Interviewer: This site on a monooxygenase from Priestia poses a mixed chemical problem: a binder must cover nonpolar side chains while accommodating nearby lysines and glutamates.

The target is: MIGIEAKMVVREDKREEFLQEAKALIAGTRNEEGNISYTLFESTENKNEFLMLEEWKDEEAVAFHNGAPHFVAFVGKAKELLAGPLQAKKFEKNV

The starting antibody Fv is: VH: QVQLVQSGAEVKKPGASVKVSCKAFGYTFTDAYIHWVRQAPGQGLEWVGWINANSGNTNYAQKFQGRVTMTRDTSISTAYMELSRLRSDDTAVYYCARQPYLSIGLDIWGQGTMVTVSS VL: DIQMTQSPSSVSASVGDRVTIACRASESIGYALNWYQQRPGKAPQLLIYAANLLESGVPSRFSGSGSGTDFTLTINSLQPEDFATYYCQQARSLRSTFGGGTKLEIK

A model of the two together, with the target as the first chain:
């Protein structure tokens, strides 16, 4: 199992467009066989700071996601929506 | 500046091993995969494998299975590729390249390490 | 493993020309296709990722298109620095593969 935390800081004037694009991304991602979970959170202290908390079956699942049409579409829009680069951390769970 | 800096050129005899290093600067080393790609003189690019810099998990091209070992030392932000039982057709420039998590592109490449295998 | 076929293997063109380079995958790879430029004596450099997304700092005269099995790199209004070899790469599977390359030469 692979966990990913993807932090996104959204431009103030792009919040609603971001949320709309994120809904499409989430819907497509949750249909992927290798996706275990995909949930968007917003910081209660810092408006427009979002975290996507993701769980994936394995590396194959992550590779498939990175080339999926819904992910590619979102990444193409992210240049206009985010205030800076997406920050991602990856970890494996062996609890 | 984000960059990958590789170890210097190597000259080896057939049957020997070579270990090439790739040191990362300007980004969090454990937030990406490191790929190794080689190029024989006058030839195209050939994918050798990758290592997940965080977990240490690897994946190798079938033709290198059993001869290549990829490792990393996270304390010095360095990836390694060791190729054993060298043959003359292993003569190539060996590149390391970064794939950030949540990306599919190799966005930063090392300068390459020439490995020459001759009798 | 997924095989990548590039065509043509070489092309001669003049400064100012429009050039297209094709890459075909042996099975569908969705959008998981990257394009690289390699100038003589230099490391490869990412141009296009995910089939059609332009890497930061790459001139807008470069563009990518396609999905599934058939992909195209287009260079509009060639410049002297564009004479190089171009490679496609699939990143759909854990075992990535490169195309054979297309050498773009000055006419």
């Amino acid at each position: 199992m692979i966990g990913i935390e993807a932090k996104m800081v959204v431009r103030e004037d792009k919040r609603e467009e971001f949320l709309q694009e994120a809904k499409a991304l989430i819907a497509g991602t949750r249909n992927e066989e290798g996706n275990i979970s995909y949930t968007l959170f917003e910081s209660t202290e810092n408006k427009n700071e979002f975290l996507m908390l993701e769980e994936w079956k394995d590396e194959e699942a992550v590779a498939f996601h990175n080339g999926a049409p819904h992910f590619v579409a979102f990444v193409g829009k992210a240049k206009e929506l985010l205030a800076g680069p997406l920050q991602a951390k990856k970890f494996e769970k062996n609890v | 500046q984000v960059q990958l800096v590789q170890s210097g050129a190597e000259v080896k005899k057939p049957g020997a091993s070579v270990k090439v290093s790739c040191k990362a600067f300007g980004y969090t080393f454990t937030d990406a995969y490191i790929h190794w790609v080689r190029q024989a003189p006058g030839q195209g690019l050939e994918w050798v494998g990758w290592i997940n810099a965080n977990s240490g998990n690897t994946n190798y091209a079938q033709k290198f299975q059993g001869r290549v070992t990829m490792t990393r030392d996270t304390s010095i932000s360095t990836a390694y590729m060791e190729l054993s039982r060298l043959r003359s057709d292993d003569t190539a420039v060996y590149y390391c390249a970064r794939q950030p998590y949540l990306s599919i592109g190799l966005d930063i490449w090392g300068q390459g390490t020439m490995v020459t295998v001759s009798s | 493993d997924i095989q990548m076929t590039q065509s043509p293997s070489s092309v001669s063109a003049s400064v100012g020309d429009r050039v297209t380079i094709a890459c075909r995958a042996s099975e569908s790879i969705g959008y998981a296709l990257n394009w690289y430029q390699q100038r003589p004596g230099k490391a490869p450099q990412l141009l296009i990722y995910a089939a059609n997304l332009l890497e930061s700092g790459v001139p807008s005269r470069f563009s990518g298109s396609g999905s599934g099995t058939d992909f195209t790199l287009t260079i509009n209004s060639l410049q002297p620095e564009d004479f190089a070899t171009y490679y496609c790469q699939q990143a759909r599977s854990l075992r990535s593969t490169f195309g054979g390359g297309t050498k773009l030469e000055i006419k």

Designer: All structures and binding effects here are computed predictions, not measurements. H: and L: mark the binder's heavy and light chains, target residues have no prefix, and numbering is sequential along each chain. Each mutation is made on the best design so far, the incumbent.

Interviewer: L:L53, in CDR-L2, rests against the helical residues V72 and V75. Does L:L53P bind less or more avidly than the start?

Designer: Far less avidly, by prediction, so the start remains the incumbent. No reliable bound arrangement emerges. Proline may both remove leucine's nonpolar reach and distort the loop.

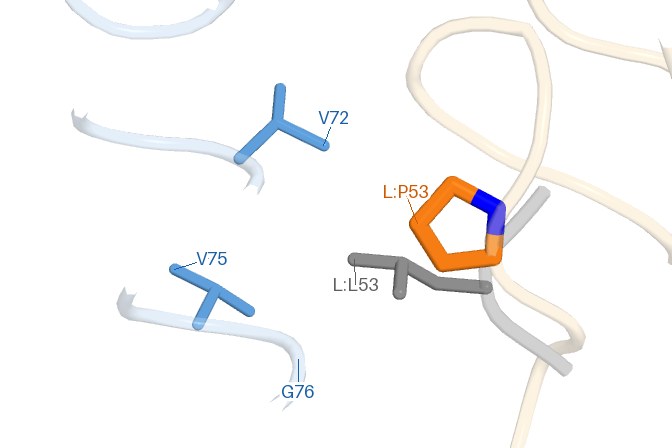
L:L53P beside V72, V75 and G76, with the old side chain gray, the new one orange and target residues blue. Here and below, any dashes link polar atoms that lie close in one sampled model; the description keeps to bonds found in a majority of the models.

Interviewer: L:G30, in CDR-L1, only grazes G67. L:G30N: good idea or bad for binding?

Designer: Good idea: predicted affinity rises sharply, and this becomes the incumbent. Asparagine brushes F64, G67, A68 and P69. Such light contacts hardly explain so large a gain, though replacing glycine may also steady the loop.

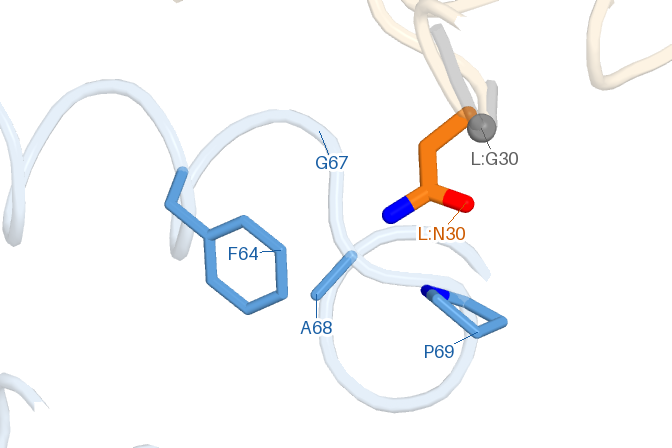
L:G30N with F64, G67, A68 and P69.

Interviewer: H:Y101, in CDR-H3, lies against K89 and K90 on a target strand. Does H:Y101D make a weaker binder?

Designer: Yes, a much weaker one in the prediction, so tyrosine stays. Aspartate still meets K90, but no longer lies against K89. H:N52 gains a hydrogen bond to E92, while those from H:N54 to the K90 backbone, H:N57 to E92 and the L:L54 backbone to K79 disappear. A complementary charge apparently cannot replace a larger side chain lying along the lysines.

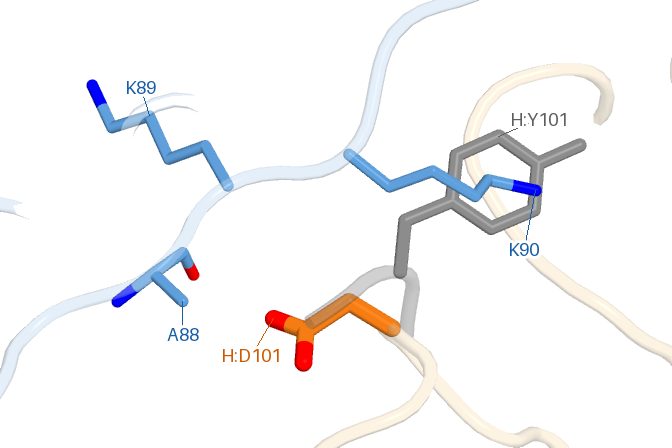
H:Y101D with A88, K89 and K90, the old binder laid onto the new pose.

Interviewer: L:Y31, in CDR-L1, covers P69 and V72 and shares a backbone-to-backbone hydrogen bond with G67. How does L:Y31R affect the bound state?

Designer: The modelled bound state is greatly destabilised, and the incumbent stands. Arginine keeps the same contacts, so they don't explain the loss. Placing a charge against nonpolar proline and valine may be costly.

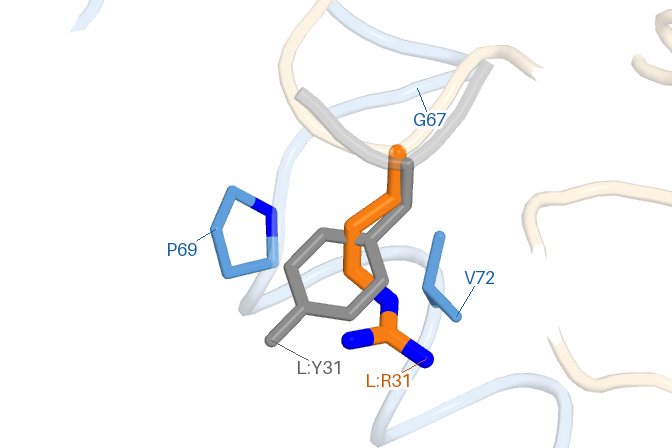
L:Y31R with G67, P69 and V72.

Interviewer: H:Y33, in CDR-H1, hydrogen-bonds to E59 and K90 and leans on E59. Rank H:Y33T against the incumbent: which binds more strongly?

Designer: Neither; their predicted binding looks equivalent, so threonine is not kept. It only skims K90, while H:L102 gains contact with F71. That gain may offset the loss, or tyrosine's hydrogen bonds may be worth little.

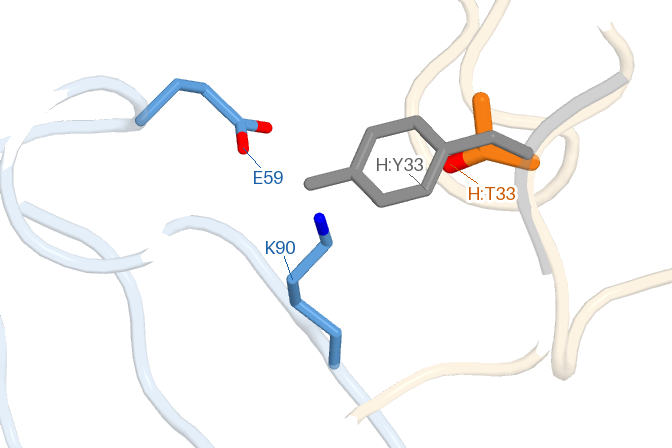
H:Y33T with E59 and K90.

Interviewer: H:Y33N replaces that same tyrosine, with its bonds to E59 and K90. Does this design bind less or more avidly?

Designer: More avidly, as computed, and it becomes the incumbent. Like threonine, asparagine skims K90, and H:L102 meets F71. Here H:D31 also gains a salt bridge with K89, while H:N52 loses its hydrogen bond to E59. Since threonine brings no gain, smaller size alone seems insufficient; the neighbouring salt bridge may make the difference.

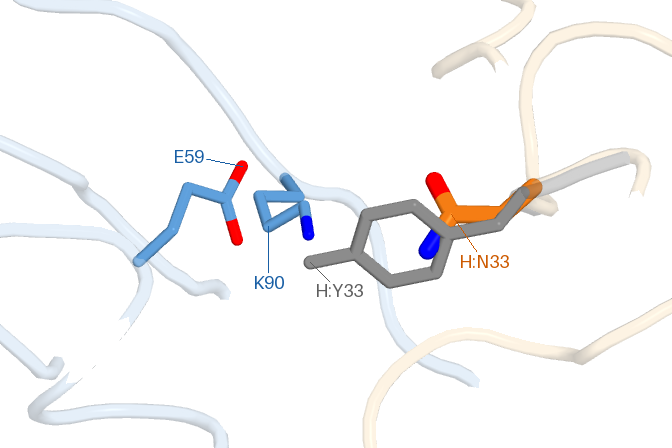
H:Y33N with E59 and K90.

Interviewer: H:I104, in CDR-H3, makes only glancing contact with N66 in the incumbent. Is H:I104V a good idea or a bad one?

Designer: A good one: expected affinity rises, and valine is carried forward. Though one carbon smaller, it sits more fully against N66, perhaps because the loop can settle closer to the helix.

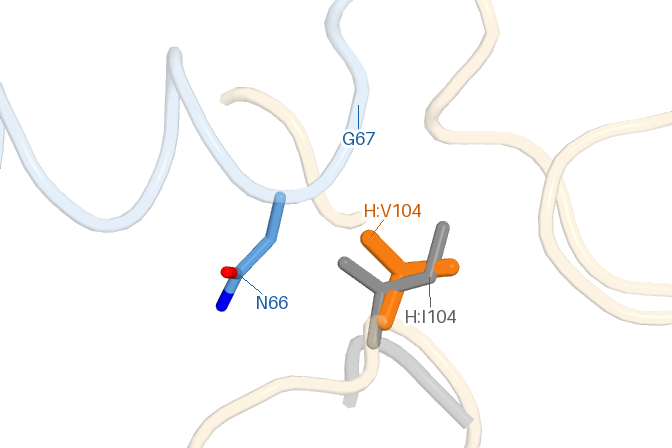
H:I104V with N66 and G67.

Interviewer: H:Y101 still lies along K89 and K90. Might H:Y101L weaken binding?

Designer: Not weaker, just equivalent by prediction, so tyrosine remains. Leucine covers A88, K89 and K90. Hydrogen bonds form from H:D31 to the K90 backbone, H:N33 to K90 and H:N52 to E92, while the H:D31 salt bridge and the bonds from H:N54 and H:N57 go. Taken with aspartate's result, this suggests that the position needs nonpolar bulk but not necessarily a ring.

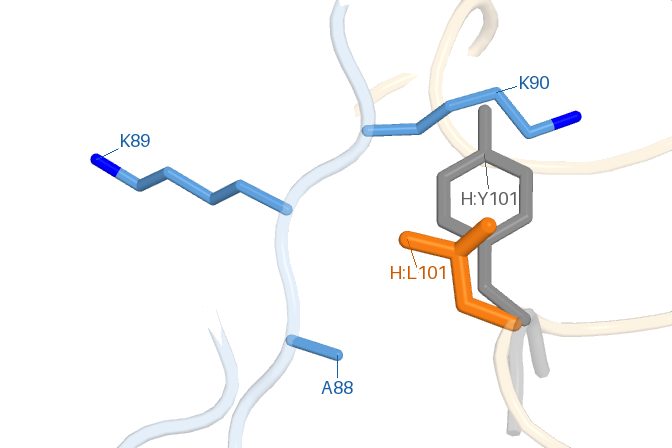
H:Y101L with A88, K89 and K90.

Interviewer: H:S103, in CDR-H3, just brushes N66. How would you characterise the impact of H:S103Q on the bound state?

Designer: Its computed stability is essentially unaltered, and serine stays. Glutamine also just brushes N66, so its extra length seems to find nothing useful to hold.

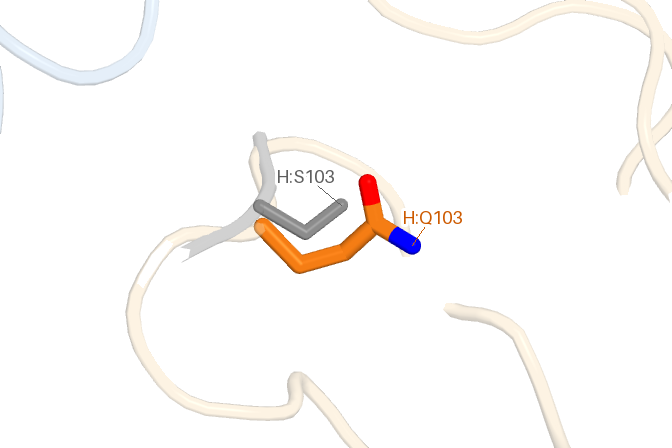
H:S103Q, with no target residue close enough to be drawn.

Interviewer: L:A32, in CDR-L1, lightly touches G67. Which binds more strongly, L:A32L or the incumbent?

Designer: The incumbent, by a wide predicted margin, so alanine stays. The mutant cannot be placed on the target with confidence. My inference is that leucine needs more room than this spot offers.

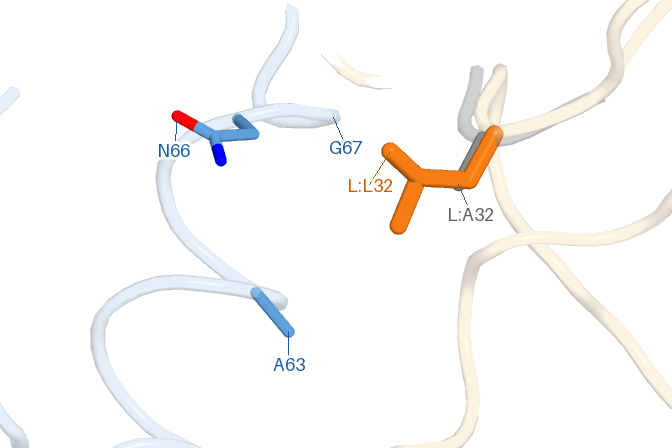
L:A32L with A63, N66 and G67.

Interviewer: H:D31, in CDR-H1, forms that salt bridge with K89. Does H:D31I bind less or more avidly?

Designer: Less avidly, the prediction says, so aspartate is retained. Isoleucine cannot pair with the lysine and scarcely reaches A88. It probably gives up a useful charge interaction for very little nonpolar contact.

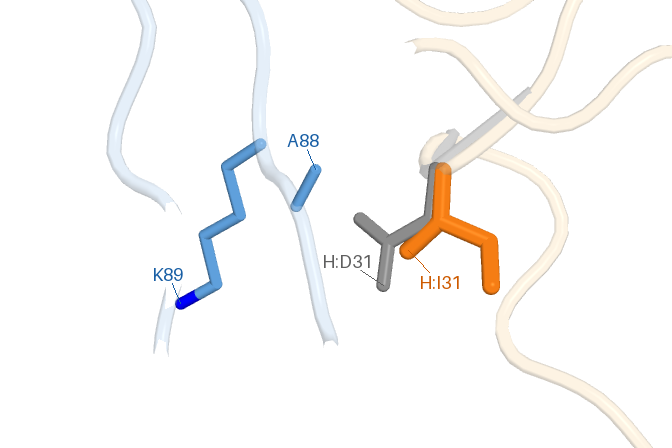
H:D31I with A88 and K89.

Interviewer: H:L102, in CDR-H3, nestles against the strand residues I4 and A88. H:L102P: good idea or bad?

Designer: Bad idea; predicted binding drops steeply, and leucine stays. Proline touches V62 instead, and K89 loses both its salt bridge with H:D31 and its contact with H:Y101. Proline likely removes a hydrophobic anchor and reshapes the loop, disturbing its neighbours.

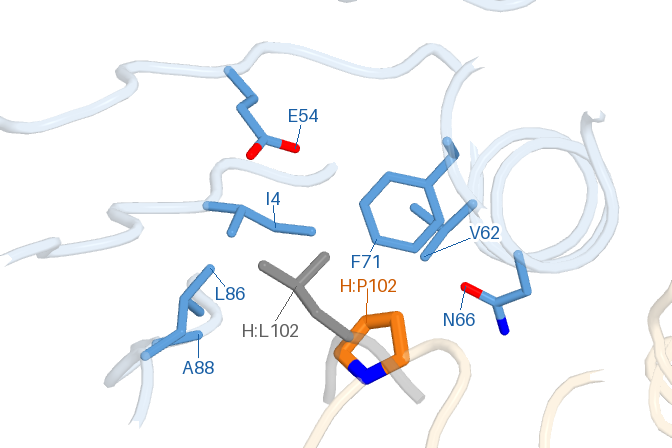
H:L102P with I4, E54, V62, N66, F71, L86 and A88.

Interviewer: H:N52, in CDR-H2, now only grazes E59 and K90. Does H:N52D make this a weaker binder?

Designer: Not weaker; it is predicted to be stronger, in fact, and becomes the incumbent. Aspartate forms a salt bridge with K90. It also sits near the like-charged E59, which loses its contact with H:W50. The attraction to lysine seems to outweigh those costs, with almost no change in side-chain size.

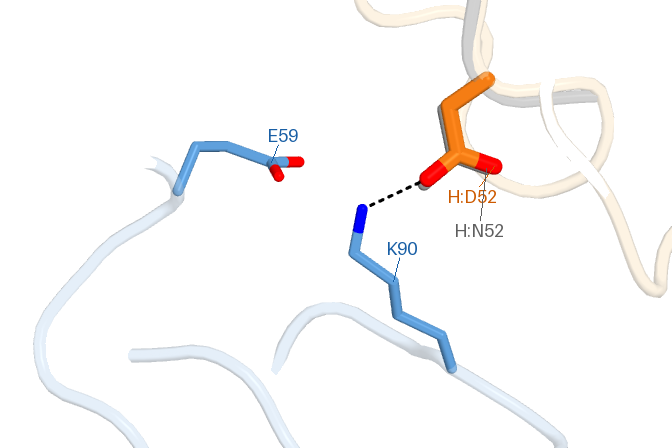
H:N52D with E59 and K90.

Interviewer: L:A50, in CDR-L2, sits against V72. What does L:A50W do to the bound state?

Designer: The modelled complex is destabilised, so alanine stays. Tryptophan hydrogen-bonds to the N66 backbone and spreads over F71, V72 and V75, but L:L53 loses contact with V72. The large ring may crowd a patch that already fits, costing more than its added contacts return.

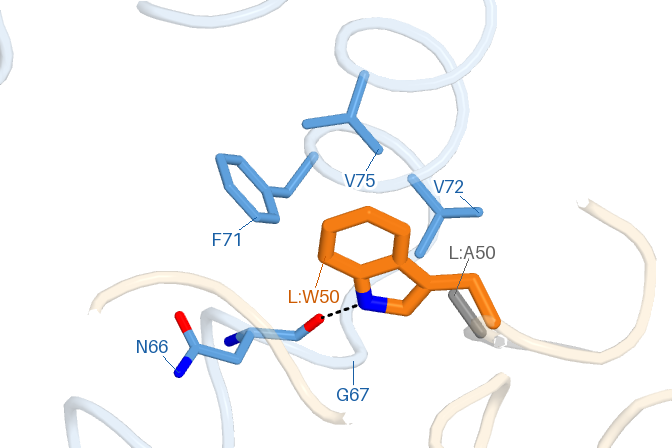
L:A50W with N66, G67, F71, V72 and V75.

Interviewer: L:Y31 still covers P69 and V72, with its backbone bonded to G67. How does L:Y31L rank against the incumbent?

Designer: They look equivalent in predicted binding, and tyrosine is kept. Leucine preserves the backbone bond and both nonpolar contacts. Arginine does too, yet fares far worse, which suggests that an uncharged, hydrophobic side chain matters more than aromaticity.

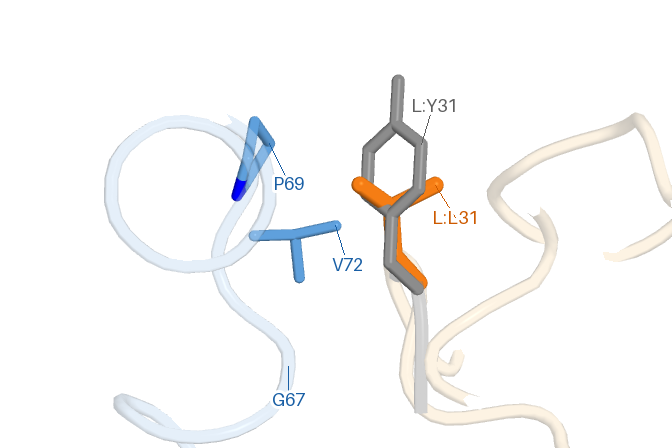
L:Y31L with G67, P69 and V72.

Interviewer: Which design comes out best overall?

Designer: L:G30N + H:Y33N + H:I104V + H:N52D. It is predicted to bind far better than the start, and its interface is modelled with confidence.

Its sequence is: VH: QVQLVQSGAEVKKPGASVKVSCKAFGYTFTDANIHWVRQAPGQGLEWVGWIDANSGNTNYAQKFQGRVTMTRDTSISTAYMELSRLRSDDTAVYYCARQPYLSVGLDIWGQGTMVTVSS VL: DIQMTQSPSSVSASVGDRVTIACRASESINYALNWYQQRPGKAPQLLIYAANLLESGVPSRFSGSGSGTDFTLTINSLQPEDFATYYCQQARSLRSTFGGGTKLEIK

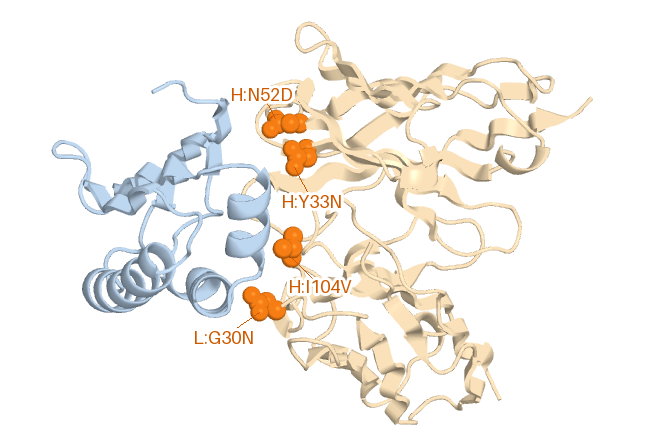
The whole final complex, with the target pale blue, the binder pale orange and the side chains that differ from the start as orange spheres.

Interviewer: What does this target want from a binder?

Designer: Along the strands, the predictions favor carboxylates at H:31 and H:52, paired with K89 and K90, beside a bulky uncharged residue such as tyrosine or leucine at H:101. H:L102 covers I4 and A88, while H:N54 and H:N57 hydrogen-bond to the K90 backbone and E92. Asparagine is preferred to tyrosine or threonine at H:33.

On the helical side, they favor valine at H:104 against N66, asparagine over glycine at L:30, tyrosine or leucine at L:31 over P69 and V72, and leucine at L:53 against V72, V75 and G76. L:R92 pairs with E60 and L:L94 rests on E59 and E60, though neither position is varied here.

They argue against proline at H:102 or L:53, bulky replacements for the alanines at L:32 and L:50, and trading away the charge at H:31. Charge appears to help where it forms a salt bridge, and to hurt where it replaces nonpolar contact, as with aspartate at H:101 or arginine at L:31.